# Nanobody variants against a cold shock domain protein

The site on this cold shock domain-containing protein from Gammaproteobacteria is a sheet of exposed aromatic rings bordered by lysines. A binder has to cover a greasy, shallow surface while accommodating positive charge at its rim.

Target sequence: MSKSPKGRSGQSPKRKPAAKPANRPAPVNSAKETGIVKWFNVKKGFGFITRDAGDDIFVHYRNIEGNGRRAIAEGDRVQFVVIDGDKGLQADEVETI

Starting nanobody: EVQLLESGGGLVQAGDSLRLSCAASGRTVTVIYMGWFRQAPGKEREFVAAIEVYLDGTYYADSVKGRFTISRDNAKNTVYLQMNSLKPEDTAIYYCAAITYSDDDTYYDPSEYIYWGQGTQVTVSS

Backbone model:
Amino acid sequence: MSKSPKGRSGQSPKRKPAAKPANRPAPVNSAKETGIVKWFNVKKGFGFITRDAGDDIFVHYRNIEGNGRRAIAEGDRVQFVVIDGDKGLQADEVETI
Amino acid sequence: EVQLLESGGGLVQAGDSLRLSCAASGRTVTVIYMGWFRQAPGKEREFVAAIEVYLDGTYYADSVKGRFTISRDNAKNTVYLQMNSLKPEDTAIYYCAAITYSDDDTYYDPSEYIYWGQGTQVTVSS
């Protein structure tokens, strides 16, 4: 339930190229997906999103926009991109919608 | 719907090393821990080691610390148990197991593991 006052809709389309860390893989598909947070463990800092296509995808708090570990909770509707990291597919640029 | 297949067991002498493998297949995306348990004849299944799939944690029973090392090859969805300085008391059937959900640090509890392999026998003669 934590909508930041600095919502992304208020930001310029001129995103800095350095927003992605050097060791962060590029998205598999630049189009954003949507889904529902299946569960998120605040203490451990990770959880899963059920994609609208039905499969689950891993999400770590560092890949969630805004307020870190408390930015999403079970049941939240989210949008995200999919990246293919060294530990498999995971969600990135995750934000509530 | 996760399948686990152990390999690498066998008969060795005390002081020898063995490496066990556990290949995971199926719907592995929600697996968050993979672990090794062992069961000697007449004893209960006991925790040996566990590794976090998406994070970096590794965990060991006190009886194997310094001798056993758990590791993972993410590209192969395979977890390994390197067992060095083996002792006769390490003789057991070794089981690979996986957890898809955890509220807290439950990696040592066999009742929290949903998927299990069929086991591989390790026998250490003196």
């Amino acid at each position: 339930m934590s909508k930041s006052p600095k919502g992304r809709s208020g930001q310029s389309p001129k995103r800095k190229p350095a927003a992605k860390p050097a060791n962060r893989p590029a998205p598999v598909n630049s189009a954003k997906e949507t889904g529902i947070v299946k569960w998120f463990n605040v203490k451990k800092g990770f959880g899963f999103i059920t994609r609208d296509a039905g499969d689950d995808i891993f999400v770590h708090y560092r890949n969630i926009e805004g307020n870190g570990r408390r930015a999403i909770a079970e049941g939240d509707r989210v949008q995200f991109v999919v990246i293919d990291g060294d530990k498999g597919l995971q969600a990135d640029e995750v934000e509530t919608i | 719907e996760v399948q686990l297949l152990e390999s690498g067991g066998g008969l060795v002498q005390a002081g020898d090393s063995l490496r066990l493998s556990c290949a995971a297949s199926g719907r592995t995306v929600t697996v968050i821990y993979m672990g090794w348990f062992r069961q000697a004849p007449g004893k209960e299944r006991e925790f040996v080691a566990a590794i976090e799939v998406y994070l970096d944690g590794t965990y060991y029973a006190d009886s194997v610390k310094g001798r056993f090392t758990i590791s993972r090859d993410n590209a192969k969805n395979t977890v390994y148990l390197q067992m060095n300085s083996l002792k006769p008391e390490d003789t057991a059937i070794y089981y690979c197991a996986a957890i898809t959900y955890s509220d807290d640090d439950t990696y040592y509890d066999p009742s929290e593991y949903i998927y299990w392999g069929q086991g591989t026998q390790v026998t250490v003669s003196s």

All structures and binding effects here are computed, and none is measured. Numbering runs sequentially along each chain, not by an antibody scheme. Replacements are always in the binder, and the starting nanobody is the first working design.

1. The replacements are T30→G, Y54→W and I99→K. In CDR1, T30 lies against target F48 and D56; in CDR2, Y54 covers target F48 and F58; in CDR3, I99 has no lasting contact. For this set, the model expects binding to rise sharply. The pose shifts, and W54 keeps both aromatic partners while reaching target K87 and G88. Its larger ring plausibly helps, though credit cannot be separated. All three replacements enter the working design.

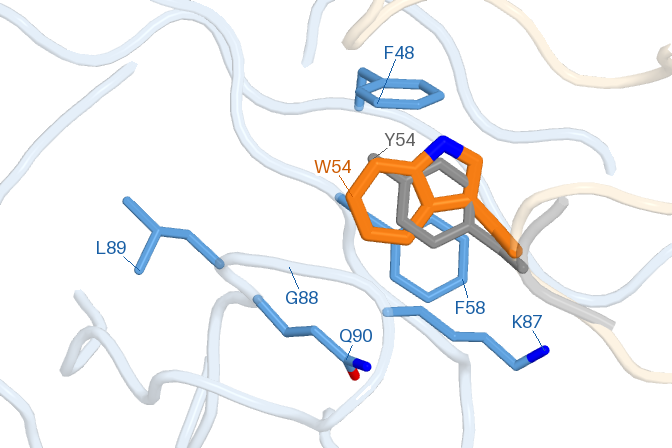
Y54→W beside target F48, F58, K87 and G88, with the old side chain gray, the new one orange and target residues blue. In every panel, a dashed line is a polar contact in that particular model; only those that persist from model to model count as bonds in the text.

2. Y33→A, D56→L and Y101→F change residues that respectively hydrogen-bond to target K44, form a salt bridge with target K87, and touch target W39 while hydrogen-bonding to N41. Carrying these, the binder forms a far weaker predicted interaction than the working design. No reliable pose emerges, possibly because each replacement removes a polar bonding group.

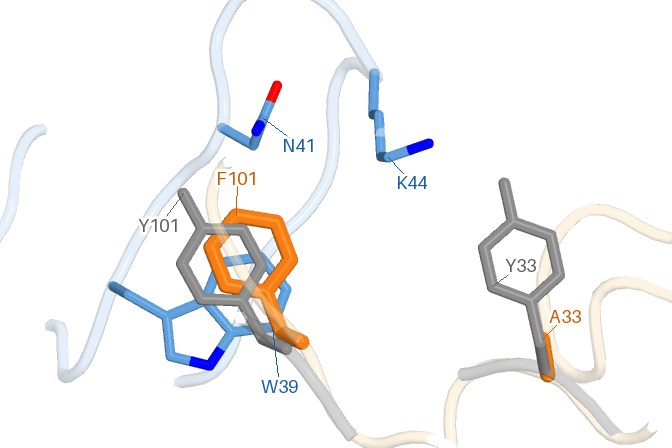
Y101→F and Y33→A, overlaid on the earlier pose, near target W39, N41 and K44.

3. This variant combines V53→I, L55→H and Y101→N. V53 grazes target K87, L55 rests on target F46 with a backbone hydrogen bond to K87, and Y101 meets target W39 and N41. Introducing them greatly lowers predicted affinity. I53 still grazes, H55 keeps only target F46, and N101 disengages. Binder D105 also loses its salt bridge to target K44, so the cost is probably distributed.

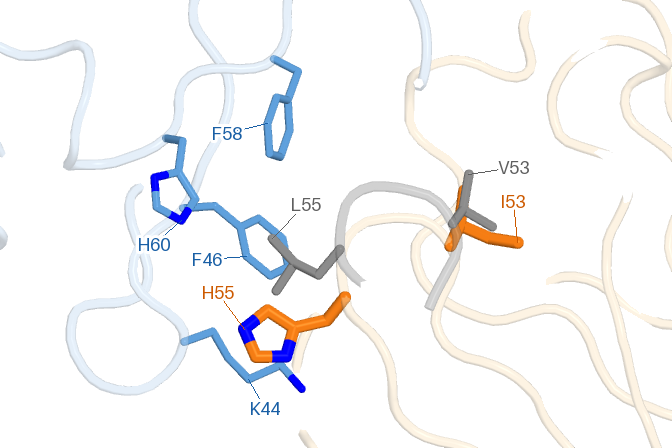
L55→H and V53→I with target F46, F58 and H60.

4. The binder is altered by Y33→L, W54→Y and D56→G, affecting its bonds to target K44 and K87 and the ring over target F48 and F58. Its modelled grip loosens greatly. The pose is uncertain, but neither leucine nor glycine can reproduce those side-chain bonds.

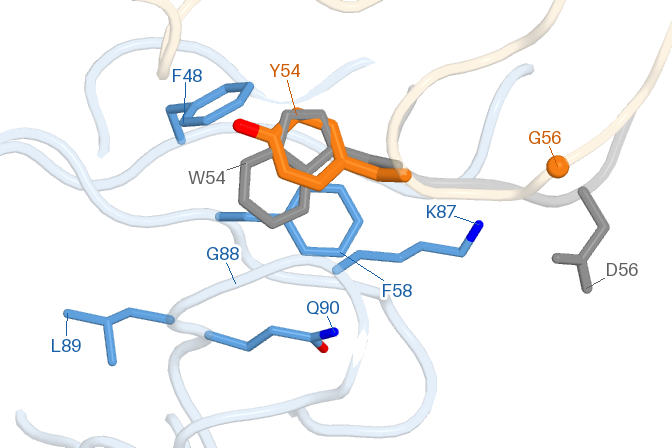
W54→Y and D56→G, overlaid on the earlier pose, near target F48, F58 and K87.

5. W54→F, Y101→F and T106→E alter the rings over target F48 and W39, plus a CDR3 residue without a steady partner. Once they are made, the computed interaction is severely undermined, with no dependable placement. Phenylalanine stays aromatic, so ring size or the lost hydroxyl may matter.

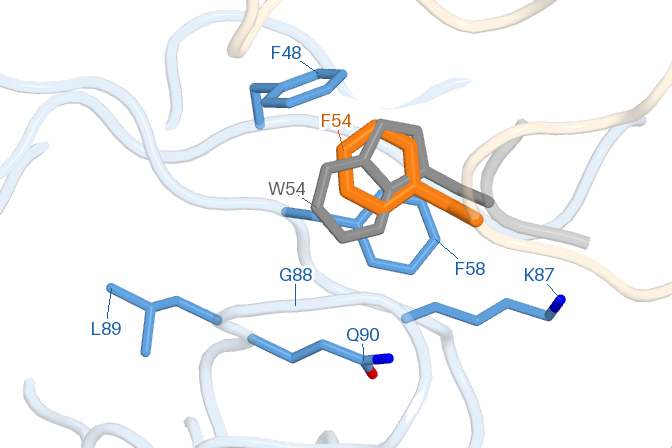
W54→F with target F48, F58 and K87.

6. G30→T and W54→Y restore starting residues beside target F48, which G30 only brushes, while Y108→D changes a residue lacking stable contact. For this combination, the model expects binding to fall steeply. It cannot settle on a pose, so contacts offer no explanation.

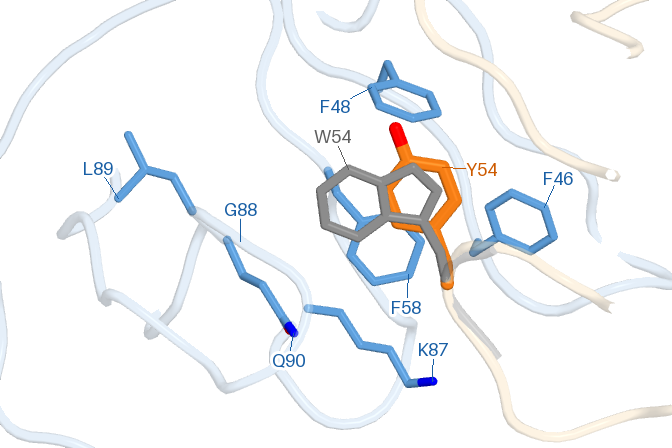
W54→Y, overlaid on the earlier pose, near target F46, F48 and F58.

7. V29→I and V53→P accompany W54→Y. V29 skims target F48 and D56, while V53 skims target K87, against which W54 packs. With these, the predicted interaction is much weaker than the working design's, and its geometry is unresolved. Proline may distort CDR2 next to the reduced ring.

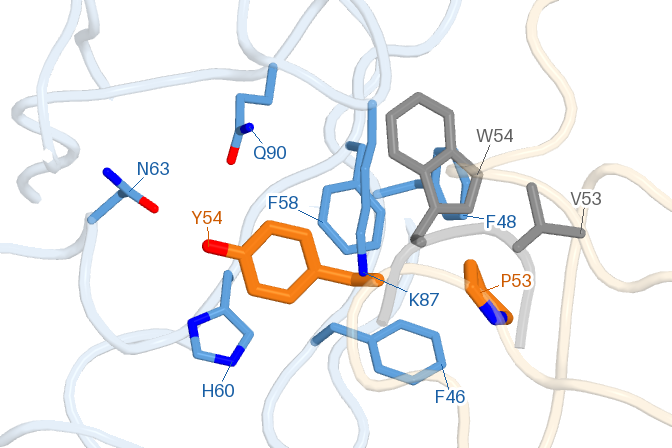
W54→Y and V53→P with target F48, F58 and K87.

8. Y33→F and Y101→F remove hydroxyls from residues bonded to target K44 and N41, and L55→Q changes the residue on target F46. Introducing them lowers computed affinity substantially. No trustworthy pose results; lost hydrogen bonds and an amide facing a hydrophobic ring are both plausible causes.

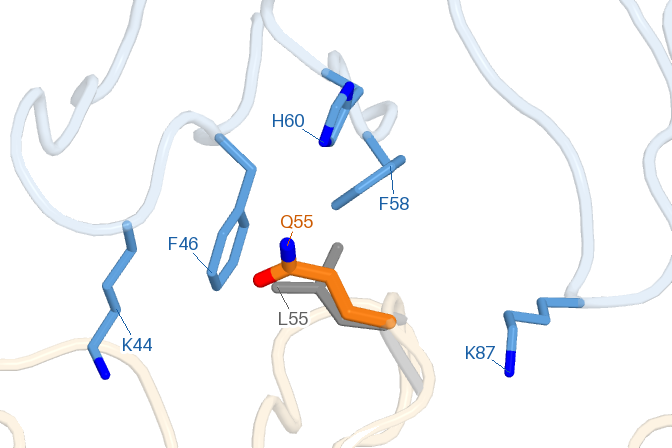
L55→Q, overlaid on the earlier pose, near target F46 and H60.

9. The binder receives V53→D, W54→Y and L55→Q along the CDR2 stretch facing target F46, F48, F58 and K87. Its predicted grip becomes far looser, with no convincing arrangement. The stretch may now be too polar for the aromatic patch.

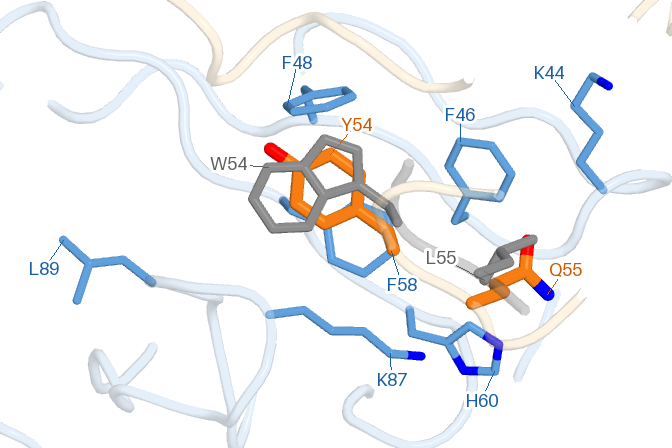
W54→Y and L55→Q with target F46, F48 and F58.

10. V29→I enlarges a light contact with target F48 and D56, while W54→F and Y101→F trim the rings on target F58 and W39. Once these are made, the modelled interaction is badly undermined and the pose indeterminate. Variant 5 shares both phenylalanines, casting suspicion on that pair.

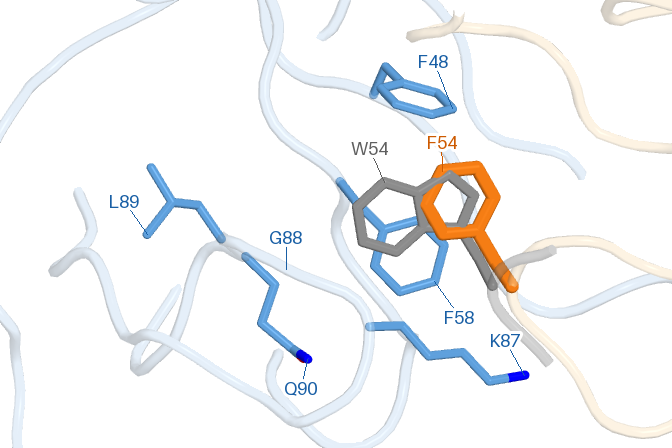
W54→F beside target F48, F58 and G88.

11. The replacements are I32→V, L55→M and D56→G. I32 touches target W39 and F46, L55 also covers F46, and binder D56 pairs with target K87. The model expects binding to fall sharply. M55 adds target H60, but V32 leaves target F46, and both the salt bridge and backbone bond to target K87 disappear. These losses probably outweigh the added packing.

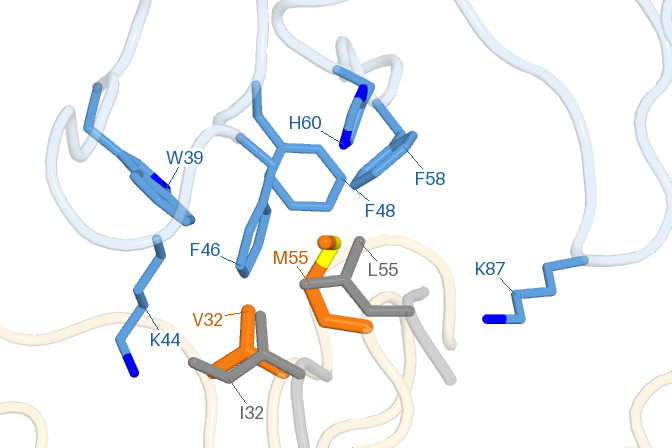
L55→M and I32→V with target W39, F46 and H60.

12. I32→L, W54→L and Y101→F change residues that together cover target W39, F46, F48 and F58. Carrying them, the binder is predicted to interact far more weakly than the working design. No clear pose appears; leucine presumably cannot replace the broad face of tryptophan, though the other replacements may contribute.

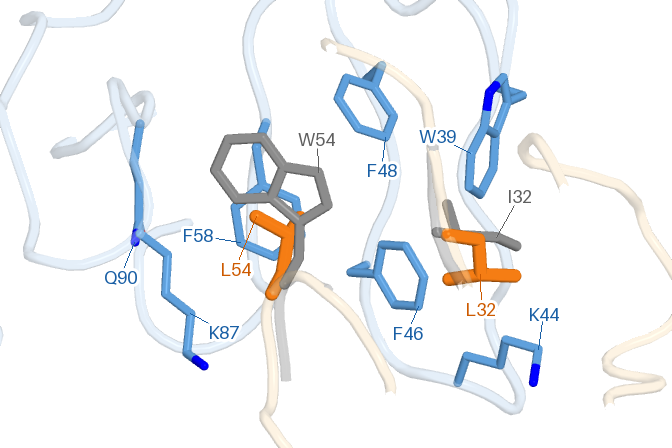
W54→L and I32→L, overlaid on the earlier pose, near target W39, F46 and F48.

13. W54→Y and Y101→N shrink the rings' positions on target F48 and W39 to smaller side chains, and Y108→D charges a residue without a steady partner. Introducing them lowers predicted affinity. In a shifted pose, Y54 holds target F48 and F58 but loses K87 and G88, while N101 and D108 make no lasting contact. Reduced coverage is the likely cost, though the contacts do not explain why this decline is milder than earlier ones.

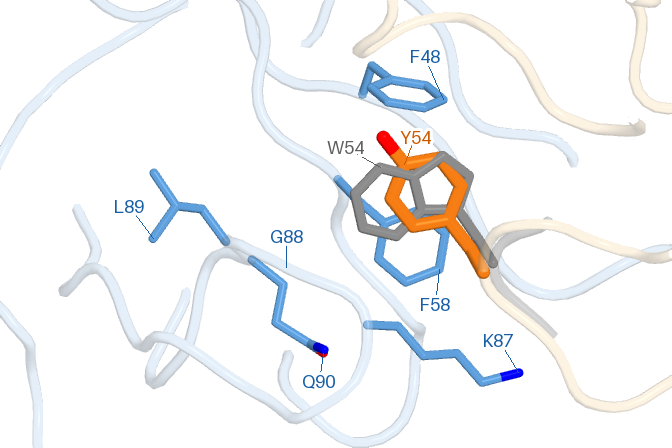
W54→Y with target F48, F58, K87 and G88.

14. The binder is altered by V53→F and W54→Y, both beside target K87, and by D105→N at the salt bridge to target K44. Its computed grip loosens greatly. F53 gains nothing, Y54 misses target K87 and G88, and N105 merely brushes target N41. Shorter reach and lost charge pairing may both count.

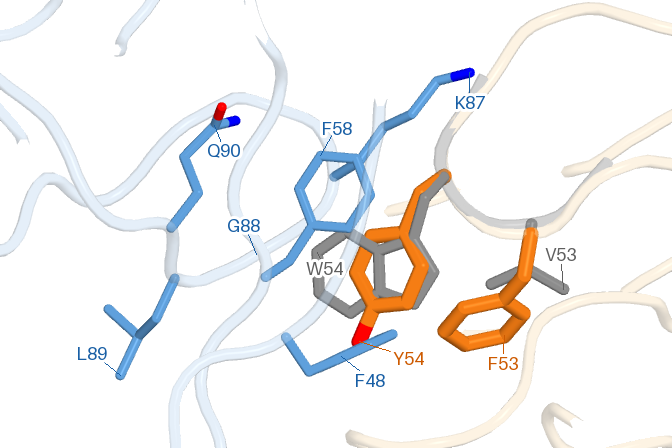
W54→Y and V53→F with target F48, F58 and K87.

15. V29→I, L55→D and Y108→D change, respectively, a faint contact with target F48 and D56, the cover on target F46, and an unengaged residue. Once they are made, the predicted interaction is severely weakened. Placement is unreliable; burying a carboxylate against phenylalanine would probably be costly.

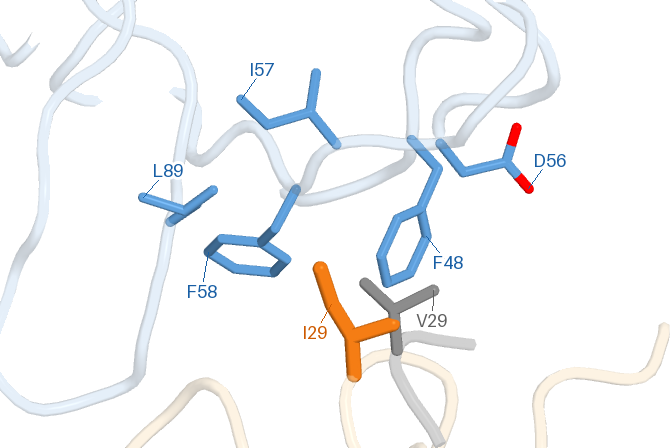
V29→I with target F48, D56 and F58.

16. G30→S, W54→G and L55→F replace residues that graze target F48, cover target F48 and F58, and rest on target F46, respectively. The model expects a large fall in binding and finds no secure pose. A ring at 55 apparently cannot compensate for removing the side chain at 54.

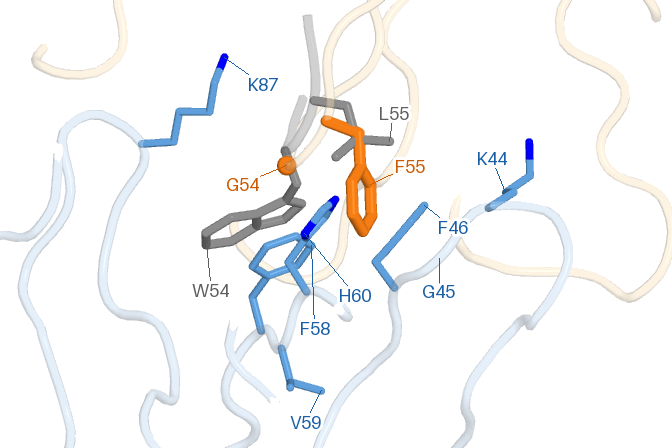
L55→F and W54→G, overlaid on the earlier pose, near target F46, F58 and H60.

17. V29→L, L55→I and D56→R alter the light touch on target F48 and D56, the packing on target F46, and the bonds to target K87. Carrying them, the binder forms a much weaker modelled interaction. L29 packs more fully and I55 adds target K44, but the backbone bond to target K87 goes and R56 disengages. Repulsion between arginine and that lysine is a likely contributor.

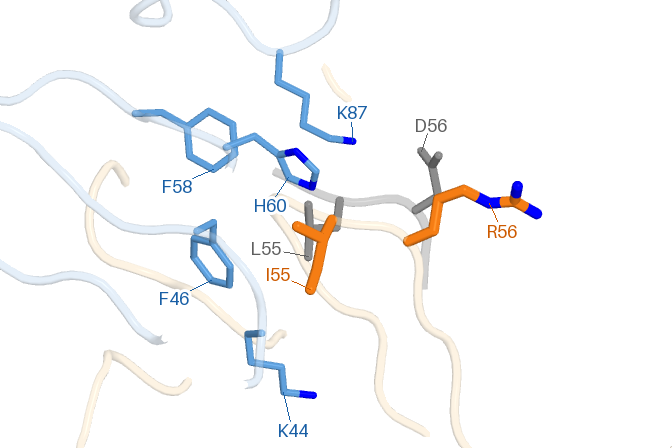
L55→I and D56→R with target K44, F46 and K87.

18. This variant combines V53→T, L55→M and T100→K. V53 grazes target K87, L55 engages target F46 and K87, and T100 has no steady partner. Introducing them raises predicted affinity. M55 reaches target H60 while keeping F46 and the backbone bond to K87; T53 still grazes, and K100 stays unengaged. Binder V29 and I32 settle onto target F48, although I32 leaves target W39 and Y101 stops packing against target N41. Flexible methionine may help when the bonds to target K87 survive, unlike in variant 11, but its effect is not isolated. All three replacements are kept.

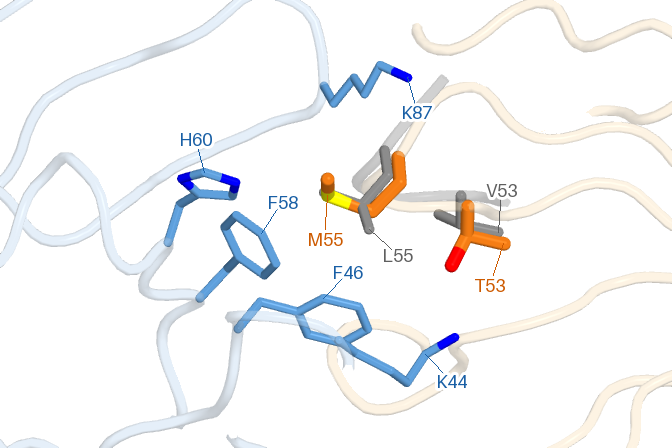
L55→M and V53→T with target F46, H60 and K87.

The best design is variant 18, carrying T30→G, V53→T, Y54→W, L55→M, I99→K and T100→K. It is predicted to bind far better than the start, with a confidently modelled interface.

Final sequence: EVQLLESGGGLVQAGDSLRLSCAASGRTVGVIYMGWFRQAPGKEREFVAAIETWMDGTYYADSVKGRFTISRDNAKNTVYLQMNSLKPEDTAIYYCAAKKYSDDDTYYDPSEYIYWGQGTQVTVSS

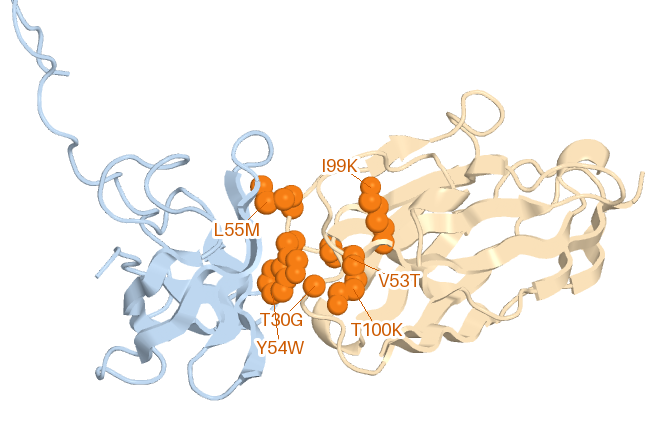
The final complex, with the target pale blue, the binder pale orange and side chains that differ from the start as orange spheres.

The predictions favor a hydrophobic centre: tryptophan at binder position 54 spanning target F48, F58, K87 and G88, methionine or leucine at 55 on target F46, and aliphatic V29 and I32 alongside. Around it they favor tyrosine at 101, which finally packs on target W39 and F48 and hydrogen-bonds to target K38. Binder Y33 and acidic D105 engage target K44, binder D56 pairs with target K87, and framework N74 bonds to the backbone of target D86.

The predictions disfavor variants with a smaller residue at 54, a polar one at 55, no tyrosine at 33 or 101, or no acid at 56 or 105. Because every variant combines replacements, these preferences remain inferences.